The target is SsrA-binding protein.

Target sequence: MEIIVENRKAKFEYFILEEFEAGLVLLGSEVKSLRERKANISDAYVIERNMEMWLHNMHISEYKSATRTNHRPKRDRKLLLHKKEINKLIGQIKTTGITVIPLSVYFNNKGLAKTKIAIVKGKKLYDKRATIKQREWDREKRRISKNNF

Starting minibinder: EDEATRLMREGRRLIKERTGIEIRLGPDPDDQEYQIQALEVLIRALKKLPPSPERDDLIARMKKYIKENSQ

Modelled complex:
């Protein structure tokens, strides 16, 4: 397994709920750029289109030796997933506070391009909700204490 | 060589010959669900080519495979 790119900020910004391996449909020029590690998934996420999963906002730089056929760096790229996985992801994408993001892109032992995607929940939104509830409880406790005196 | 792998190779070859674009598919060879999805990608790409008997025959064979193997 050869890891090409990782979303290093994901573990700081999200709780990772579930991970999946997906196939990634690429162009020949994109594979060449990936082998040079000229890609970025930091802002990428998975979208649903007609019951299919697509990797949106992944950047793969143009391959400078490809003079006639190259790729759009941010084109949407189809993900290959099992039907049960697709059905679960469609349900999760619709859930408030949930998104699906790529964690890494790699080549497996057979040289096939894969991405590890994850269902994630934002830590800042989650932490904000917990903090607000804790502040409300603390205020209620203080009010009770004042009355007990 | 199984039929899905042959169809994918034929589709990739025709698209590369007509456009210069090489499509790299990521399905494991033994994963039929991935192979079917890969064939669907190739059908969409083939439909962007000008109509021809070779294109139309290949699309028809891919569609037949998908119909017979979708469960």
């Amino acid at each position: 397994m050869e890891i090409i790119v990782e979303n290093r900020k994901a573990k700081f910004e999200y709780f990772i709920l579930e991970e999946f391996e997906a196939g990634l449909v690429l162009l020949g020029s994109e594979v060449k750029s990936l082998r040079e590690r000229k890609a970025n998934i930091s802002d990428a996420y998975v979208i649903e289109r007609n019951m299919e999963m697509w990797l949106h906002n992944m950047h793969i730089s143009e391959y400078k030796s490809a003079t006639r056929t190259n790729h759009r760096p941010k084109r949407d790229r189809k993900l290959l997933l099992h039907k049960k996985e697709i059905n679960k992801l469609i349900g999760q994408i619709k859930t408030t506070g949930i998104t699906v993001i790529p964690l890494s892109v790699y080549f497996n032992n057979k040289g096939l391009a894969k991405t590890k995607i994850a269902i994630v929940k934002g830590k800042k939104l989650y932490d904000k909700r917990a903090t607000i509830k804790q502040r409300e409880w603390d205020r209620e406790k203080r009010r009770i204490s004042k009355n007990n005196f | 060589e199984d039929e899905a792998t042959r169809l994918m190779r034929e589709g990739r070859r025709l698209i590369k010959e007509r456009t210069g674009i090489e499509i790299r598919l990521g399905p494991d060879p033994d994963d039929q669900e991935y192979q079917i999805q890969a064939l669907e990608v190739l059908i969409r790409a083939l439909k962007k080519l000008p109509p021809s008997p070779e294109r139309d025959d290949l699309i028809a064979r891919m569609k037949k495979y998908i119909k017979e193997n979708s469960q």

All structures here are computed rather than measured, as is every verdict on whether a swap strengthens, weakens or maintains binding.

## Mutant 1: Q37F

Q37F, in helix 2 of the binder, is predicted to diminish binding sharply. In the starting design, which serves as the parent, Q37 rests against target L80 and hydrogen-bonds to the backbone of target L81. Phenylalanine is bulkier and cannot make that bond, which may explain why the mutant cannot be placed reliably on the target. The parent keeps Q37.

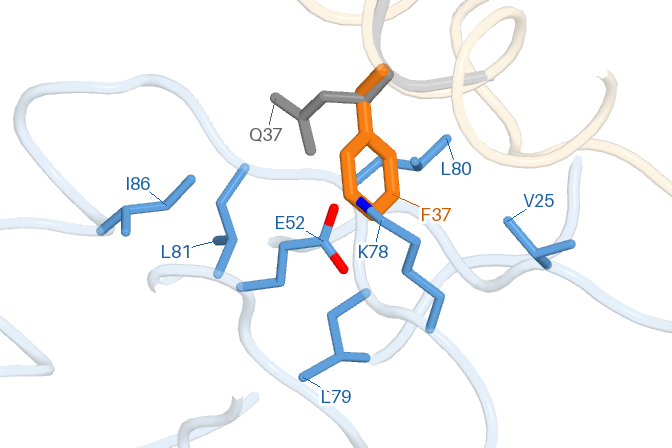
Q37F laid onto the parent's pose near target L80 and L81, with the old side chain gray, the new one orange and target residues blue. Dashes in these pictures mark polar contacts in a single prediction; a bond that most other predictions lack is treated as absent in the text.

## Mutant 2: G20N and D28M

With the loop swaps G20N and D28M, the mutant is expected to be a weaker binder. The backbone of G20 hydrogen-bonds to target T69, whereas N20 only grazes it. D28 lightly brushes target L112 and K114, and M28 brushes only K114. The lost bond or the lost negative charge could be responsible, but the swaps cannot be separated. Neither is kept.

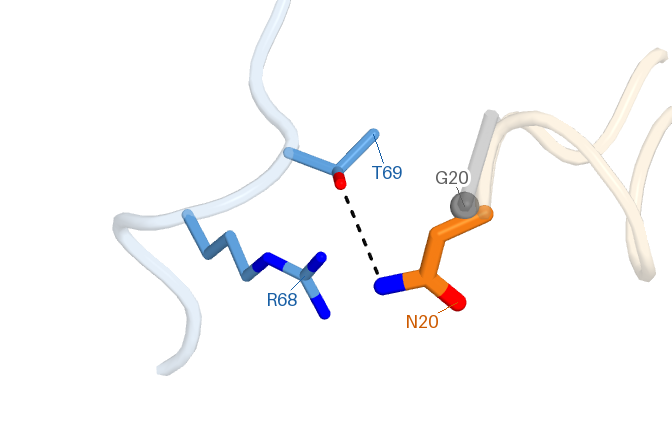
G20N beside target R68 and T69.

## Mutant 3: Y34W

Y34W, in helix 2, leaves predicted affinity about the same. Y34 lies against target L80, L81 and H82 and hydrogen-bonds to the L80 backbone. Tryptophan loses that bond but holds the packing and extends it to target A22, G23 and K114, so gain and loss may cancel. The parent stays as it is.

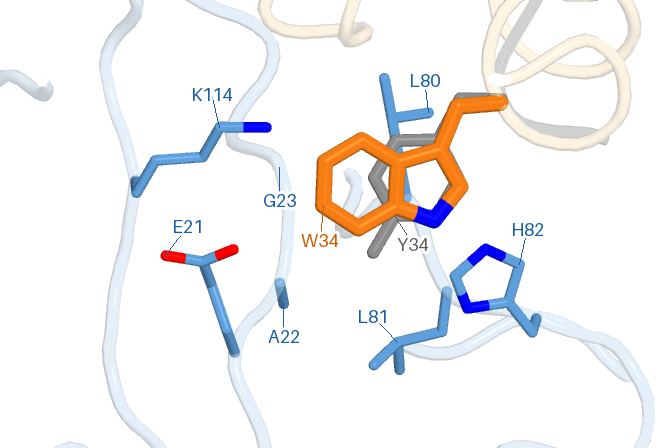
Y34W among target A22, G23, L80, L81, H82 and K114.

## Mutant 4: E33L

The helix 2 swap E33L is expected to reduce affinity greatly. E33 sits against target H82, and with leucine there the complex has no dependable modelled arrangement. A polar, acidic side chain plausibly suits this spot, next to a histidine and target K83, better than a hydrocarbon does. E33 is retained.

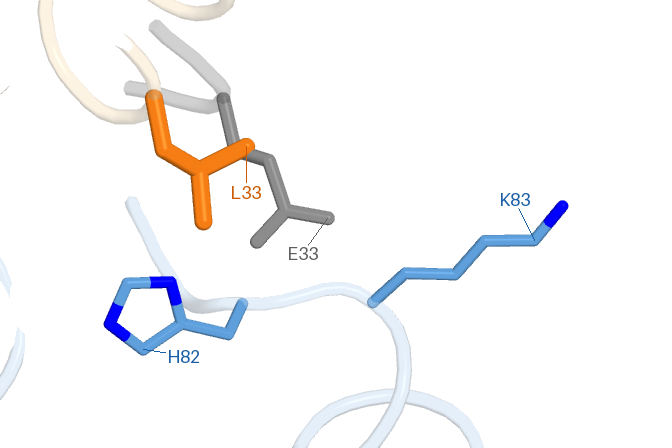
E33L next to target H82 and K83.

## Mutant 5: R24Y

R24Y, in the binder's strand, is predicted to boost binding. Both residues pair backbone to backbone with target L26 and lean on target L26 and V31. Tyrosine adds a hydrogen bond to the backbone of target G111. Its ring probably suits this nonpolar patch better than a flexible, charged arginine, while still offering a polar tip. This mutant becomes the parent.

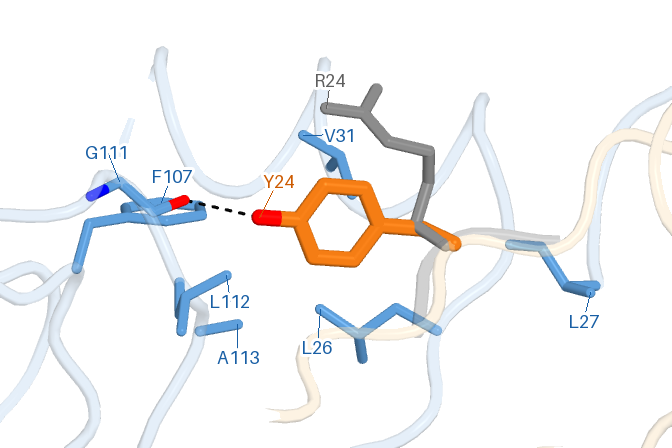
R24Y with target L26, V31 and G111.

## Mutant 6: I23K and D31E

Together, I23K in the strand and D31E in a loop are expected to reduce affinity. I23 skims target V25, L26 and L27, and K23 skims only the latter two. E31 preserves the hydrogen bond to target H82 but no longer packs against it. Elsewhere, binder L25 loses target V25, while binder D28 gains contact with target L112 and a salt bridge to target K114. The lost packing may outweigh those gains, though neither swap can be singled out. Both are dropped.

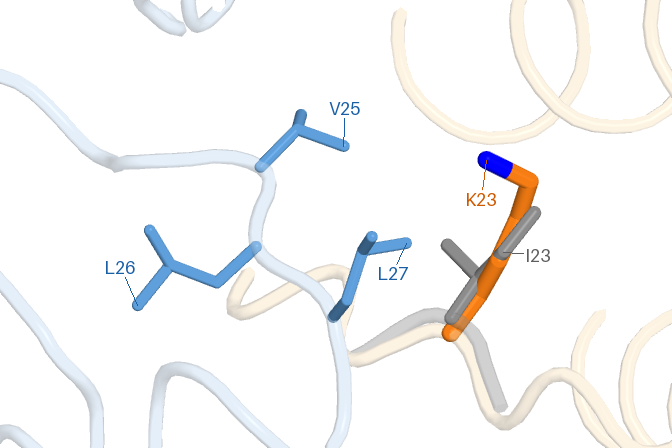
I23K alongside target V25, L26 and L27.

## Mutant 7: K16E

Predicted binding is essentially unchanged by K16E in helix 1. Neither side chain makes lasting contact with the target, which is probably why the charge reversal is tolerated. Binder I21 settles against target T69 without evident benefit. The swap is not carried forward.

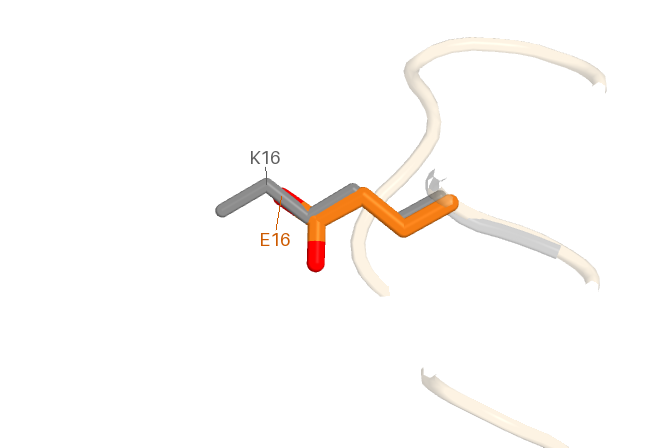
K16E, with no target residue near enough to draw.

## Mutant 8: E33W

The E33W mutant is expected to be a weaker binder than the parent. From helix 2, tryptophan covers target K83 as well as H82, but binder D31 stops packing against that histidine. Since leucine also fared poorly here, the likely lesson is that glutamate's charge or polarity matters more than added hydrophobic surface. The parent keeps E33.

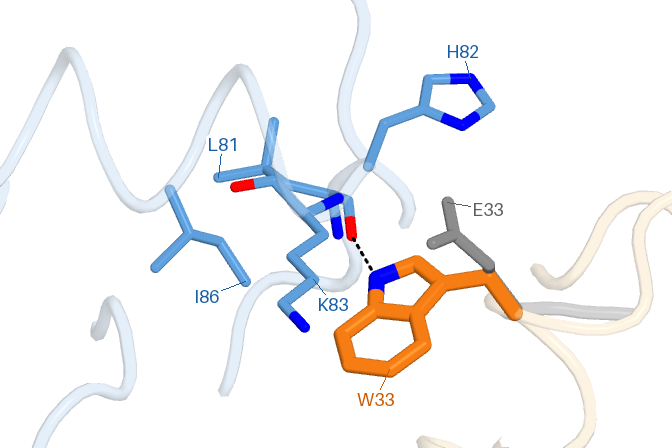
E33W near target L81, H82, K83 and I86.

## Mutant 9: I21L and D28F

Combining the loop swaps I21L and D28F is predicted to preserve binding at about the parent's level. I21 only brushes target L27 and T69, whereas L21 sits against target L27 and F149. F28 gives up the salt bridge that D28 makes with target K110 in this parent, and hardly reaches target L112. Binder P27 gains contact with target K110 and G111, and binder A45 with target F149, but binder V41 loses target V25. These changes may offset one another, and neither swap is adopted.

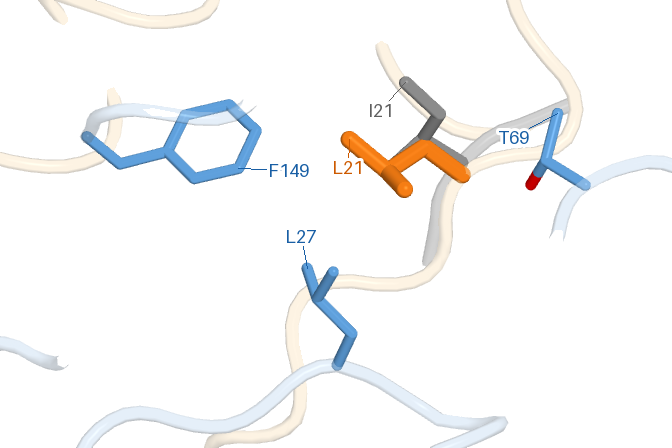
I21L with target L27, T69 and F149.

## Mutant 10: D31G and Y34W

D31G paired with Y34W is predicted to diminish binding severely. The loop residue D31 both hydrogen-bonds to and rests on target H82, which glycine scarcely touches. W34 makes the same trade as before, a hydrogen bond for broader packing, and binder Y24 gains packing and a hydrogen bond at target A113. Y34W alone was neutral, albeit in an earlier parent, so suspicion falls on D31G, which removes a grip on the histidine and may loosen the loop. Both swaps are discarded.

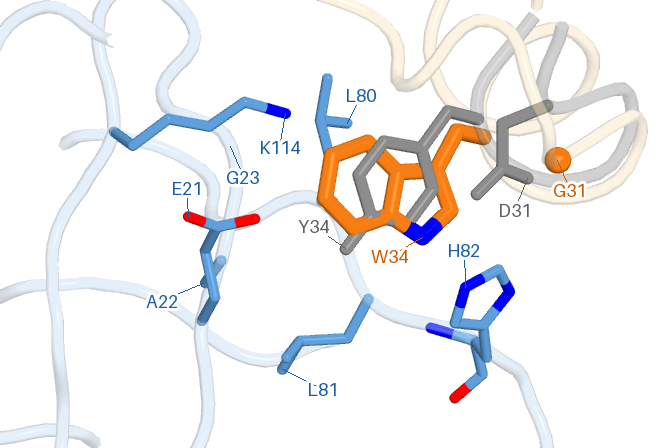
Y34W and D31G around target L80, L81, H82 and K114.

## Mutant 11: E22D

E22D is expected to make little difference to affinity. This loop residue hydrogen-bonds to target G28 backbone to backbone, and the shorter aspartate does the same. Side-chain length seems to matter little for a contact made by the main chain. E22 stays.

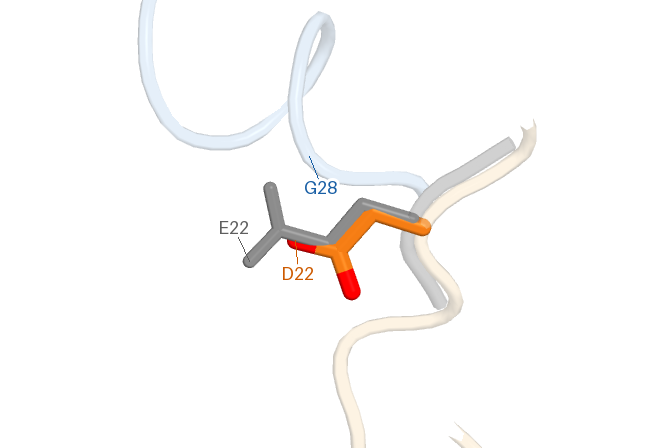
E22D beside target G28.

## Mutant 12: L25V

With L25V in the strand, the mutant is expected to bind about as well as the parent. The binder's leucine and its valine replacement both sit against the target's V25, so the smaller aliphatic side chain appears sufficient for this contact. The parent retains L25.

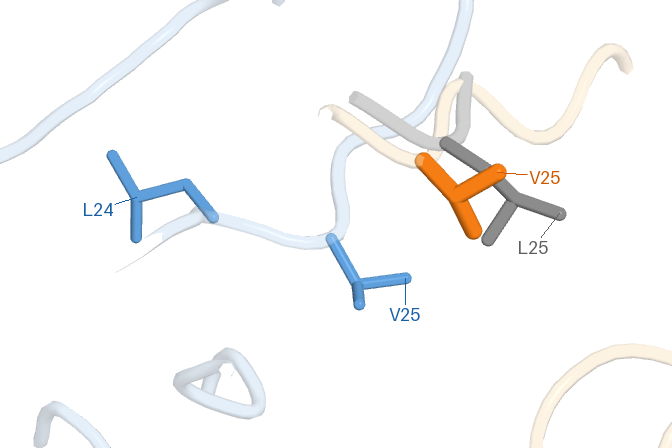
The binder's L25V next to target L24 and V25.

## Mutant 13: Y34L

Y34L is expected to enhance affinity. Leucine holds the helix 2 contacts with target L80, L81 and H82, though it cannot make tyrosine's hydrogen bond to the L80 backbone. Binder D28 gains a salt bridge to target K114, and binder Y24 loses its bond to target G111. Given that tryptophan brought no gain, a compact aliphatic side chain may seat more easily here than a ring, although the contacts alone do not establish this. The mutant, carrying Y24 and L34, is the new parent.

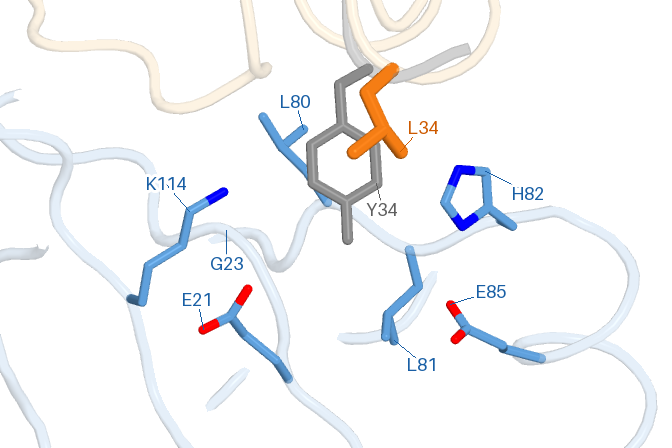
Y34L among target L80, L81, H82 and K114.

## Mutant 14: L34I

L34I is predicted to leave binding much as it is. Isoleucine meets the same target residues, L80, L81 and H82, consistent with a site that accepts either branched aliphatic shape. Binder D28 switches its salt bridge from target K114 to K110, and binder P27 comes away from target L80. The parent keeps L34.

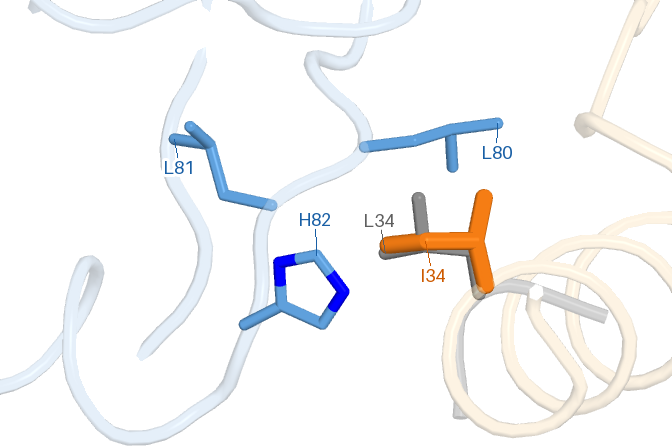
L34I against target L80, L81 and H82.

## Mutant 15: G11L

G11L, in helix 1, is expected to give a much weaker binder. Neither residue has a stable contact with the target, and the only interface change is binder D28 moving from target K114 to K110, a shift that accompanied L34I without harm. The contacts therefore do not explain the result. Leucine may simply not fit within the binder's own fold. G11 remains.

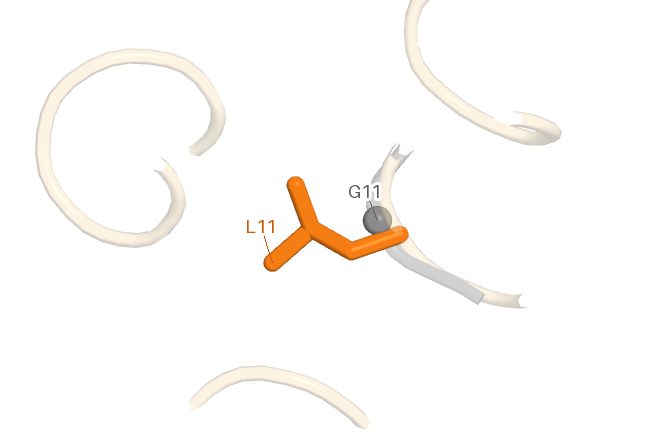
G11L, with no target residue close enough to be shown.

## Mutant 16: P27A and I66E

The pair P27A and I66E is predicted to boost binding. In the loop after the strand, P27 rests on target L80, while A27 only grazes target L80 and L112. Its neighbors engage further: binder G26 gains a backbone-to-backbone hydrogen bond with target L24, and binder D28 settles on target L112, though it also nears the like-charged target E21. Position 66, in helix 3, has no lasting target contact before or after.

Removing proline's constraint may let the backbone pairing extend, but I66E could act through the fold, so neither swap earns the credit alone. Both pass into the parent.

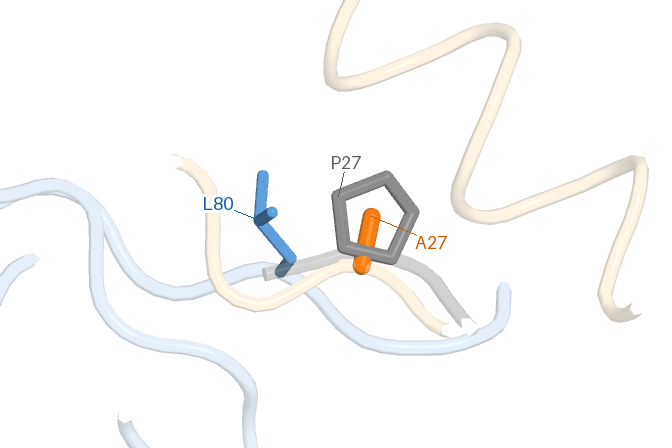
P27A beside target L80.

## Mutant 17: G26D and R44T

G26D with R44T is expected to reduce affinity substantially. The loop residue G26 uses its backbone to hydrogen-bond with target L24 and K114, whereas D26 makes neither bond and lies against target L112. In helix 2, T44 loses the salt bridge from R44 to target E52, while also removing a positive charge near target K78. Binder D28 shifts from target K114 and E21 to K110. Either the lost backbone bonds or the lost bridge to target E52 could account for the drop. Neither swap is kept.

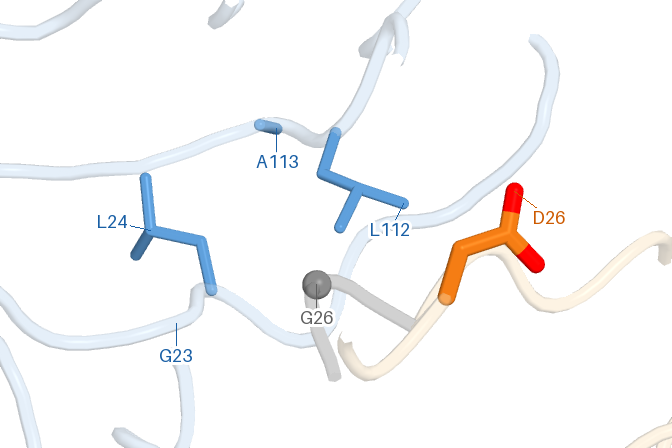
G26D near target G23, L24, L112 and A113.

## The resulting design

The best design overall is mutant 16, which carries R24Y, P27A, Y34L and I66E. It has a confidently modelled interface and is expected to be a much stronger binder than the starting design.

Final sequence: EDEATRLMREGRRLIKERTGIEIYLGADPDDQELQIQALEVLIRALKKLPPSPERDDLIARMKKYEKENSQ

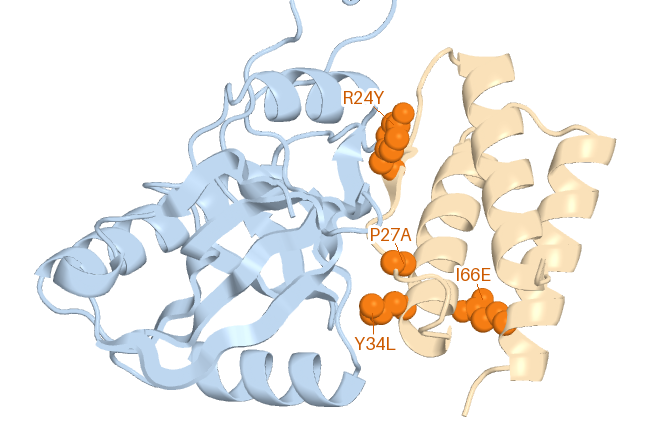
The whole final complex, with the target pale blue, the binder pale orange and the side chains that differ from the start as orange spheres.

## What this target wants

The predictions favor a binder that lays its backbone along the target's L24 to G28 segment, pairing through binder positions 22, 24 and 26, with binder G20 bonding to target T69. Tyrosine is preferred to arginine at 24, over target L26 and V31. Position 22 accepts either acidic residue, and 25 accepts leucine or valine. Glycine is the safer choice at 20 and 26, and alanine is favored at 27 together with glutamate at 66, though all of that evidence comes from double swaps.

Around target L80 to H82, the predictions favor leucine or isoleucine at binder position 34, flanked by polar residues: D31 and E33 on the histidine, and Q37 bonding to the target L81 backbone. Further along helix 2, binder V41 supplies nonpolar contact with target V25 and K78, and binder R44 pairs with target E52.

The changes to avoid in the binder are large hydrophobic residues at 33 or 37, leucine in place of G11 and, probably, loss of the side chain at 31. Touching more of the target does not by itself improve predicted binding, as tryptophan at 33 and at 34 shows.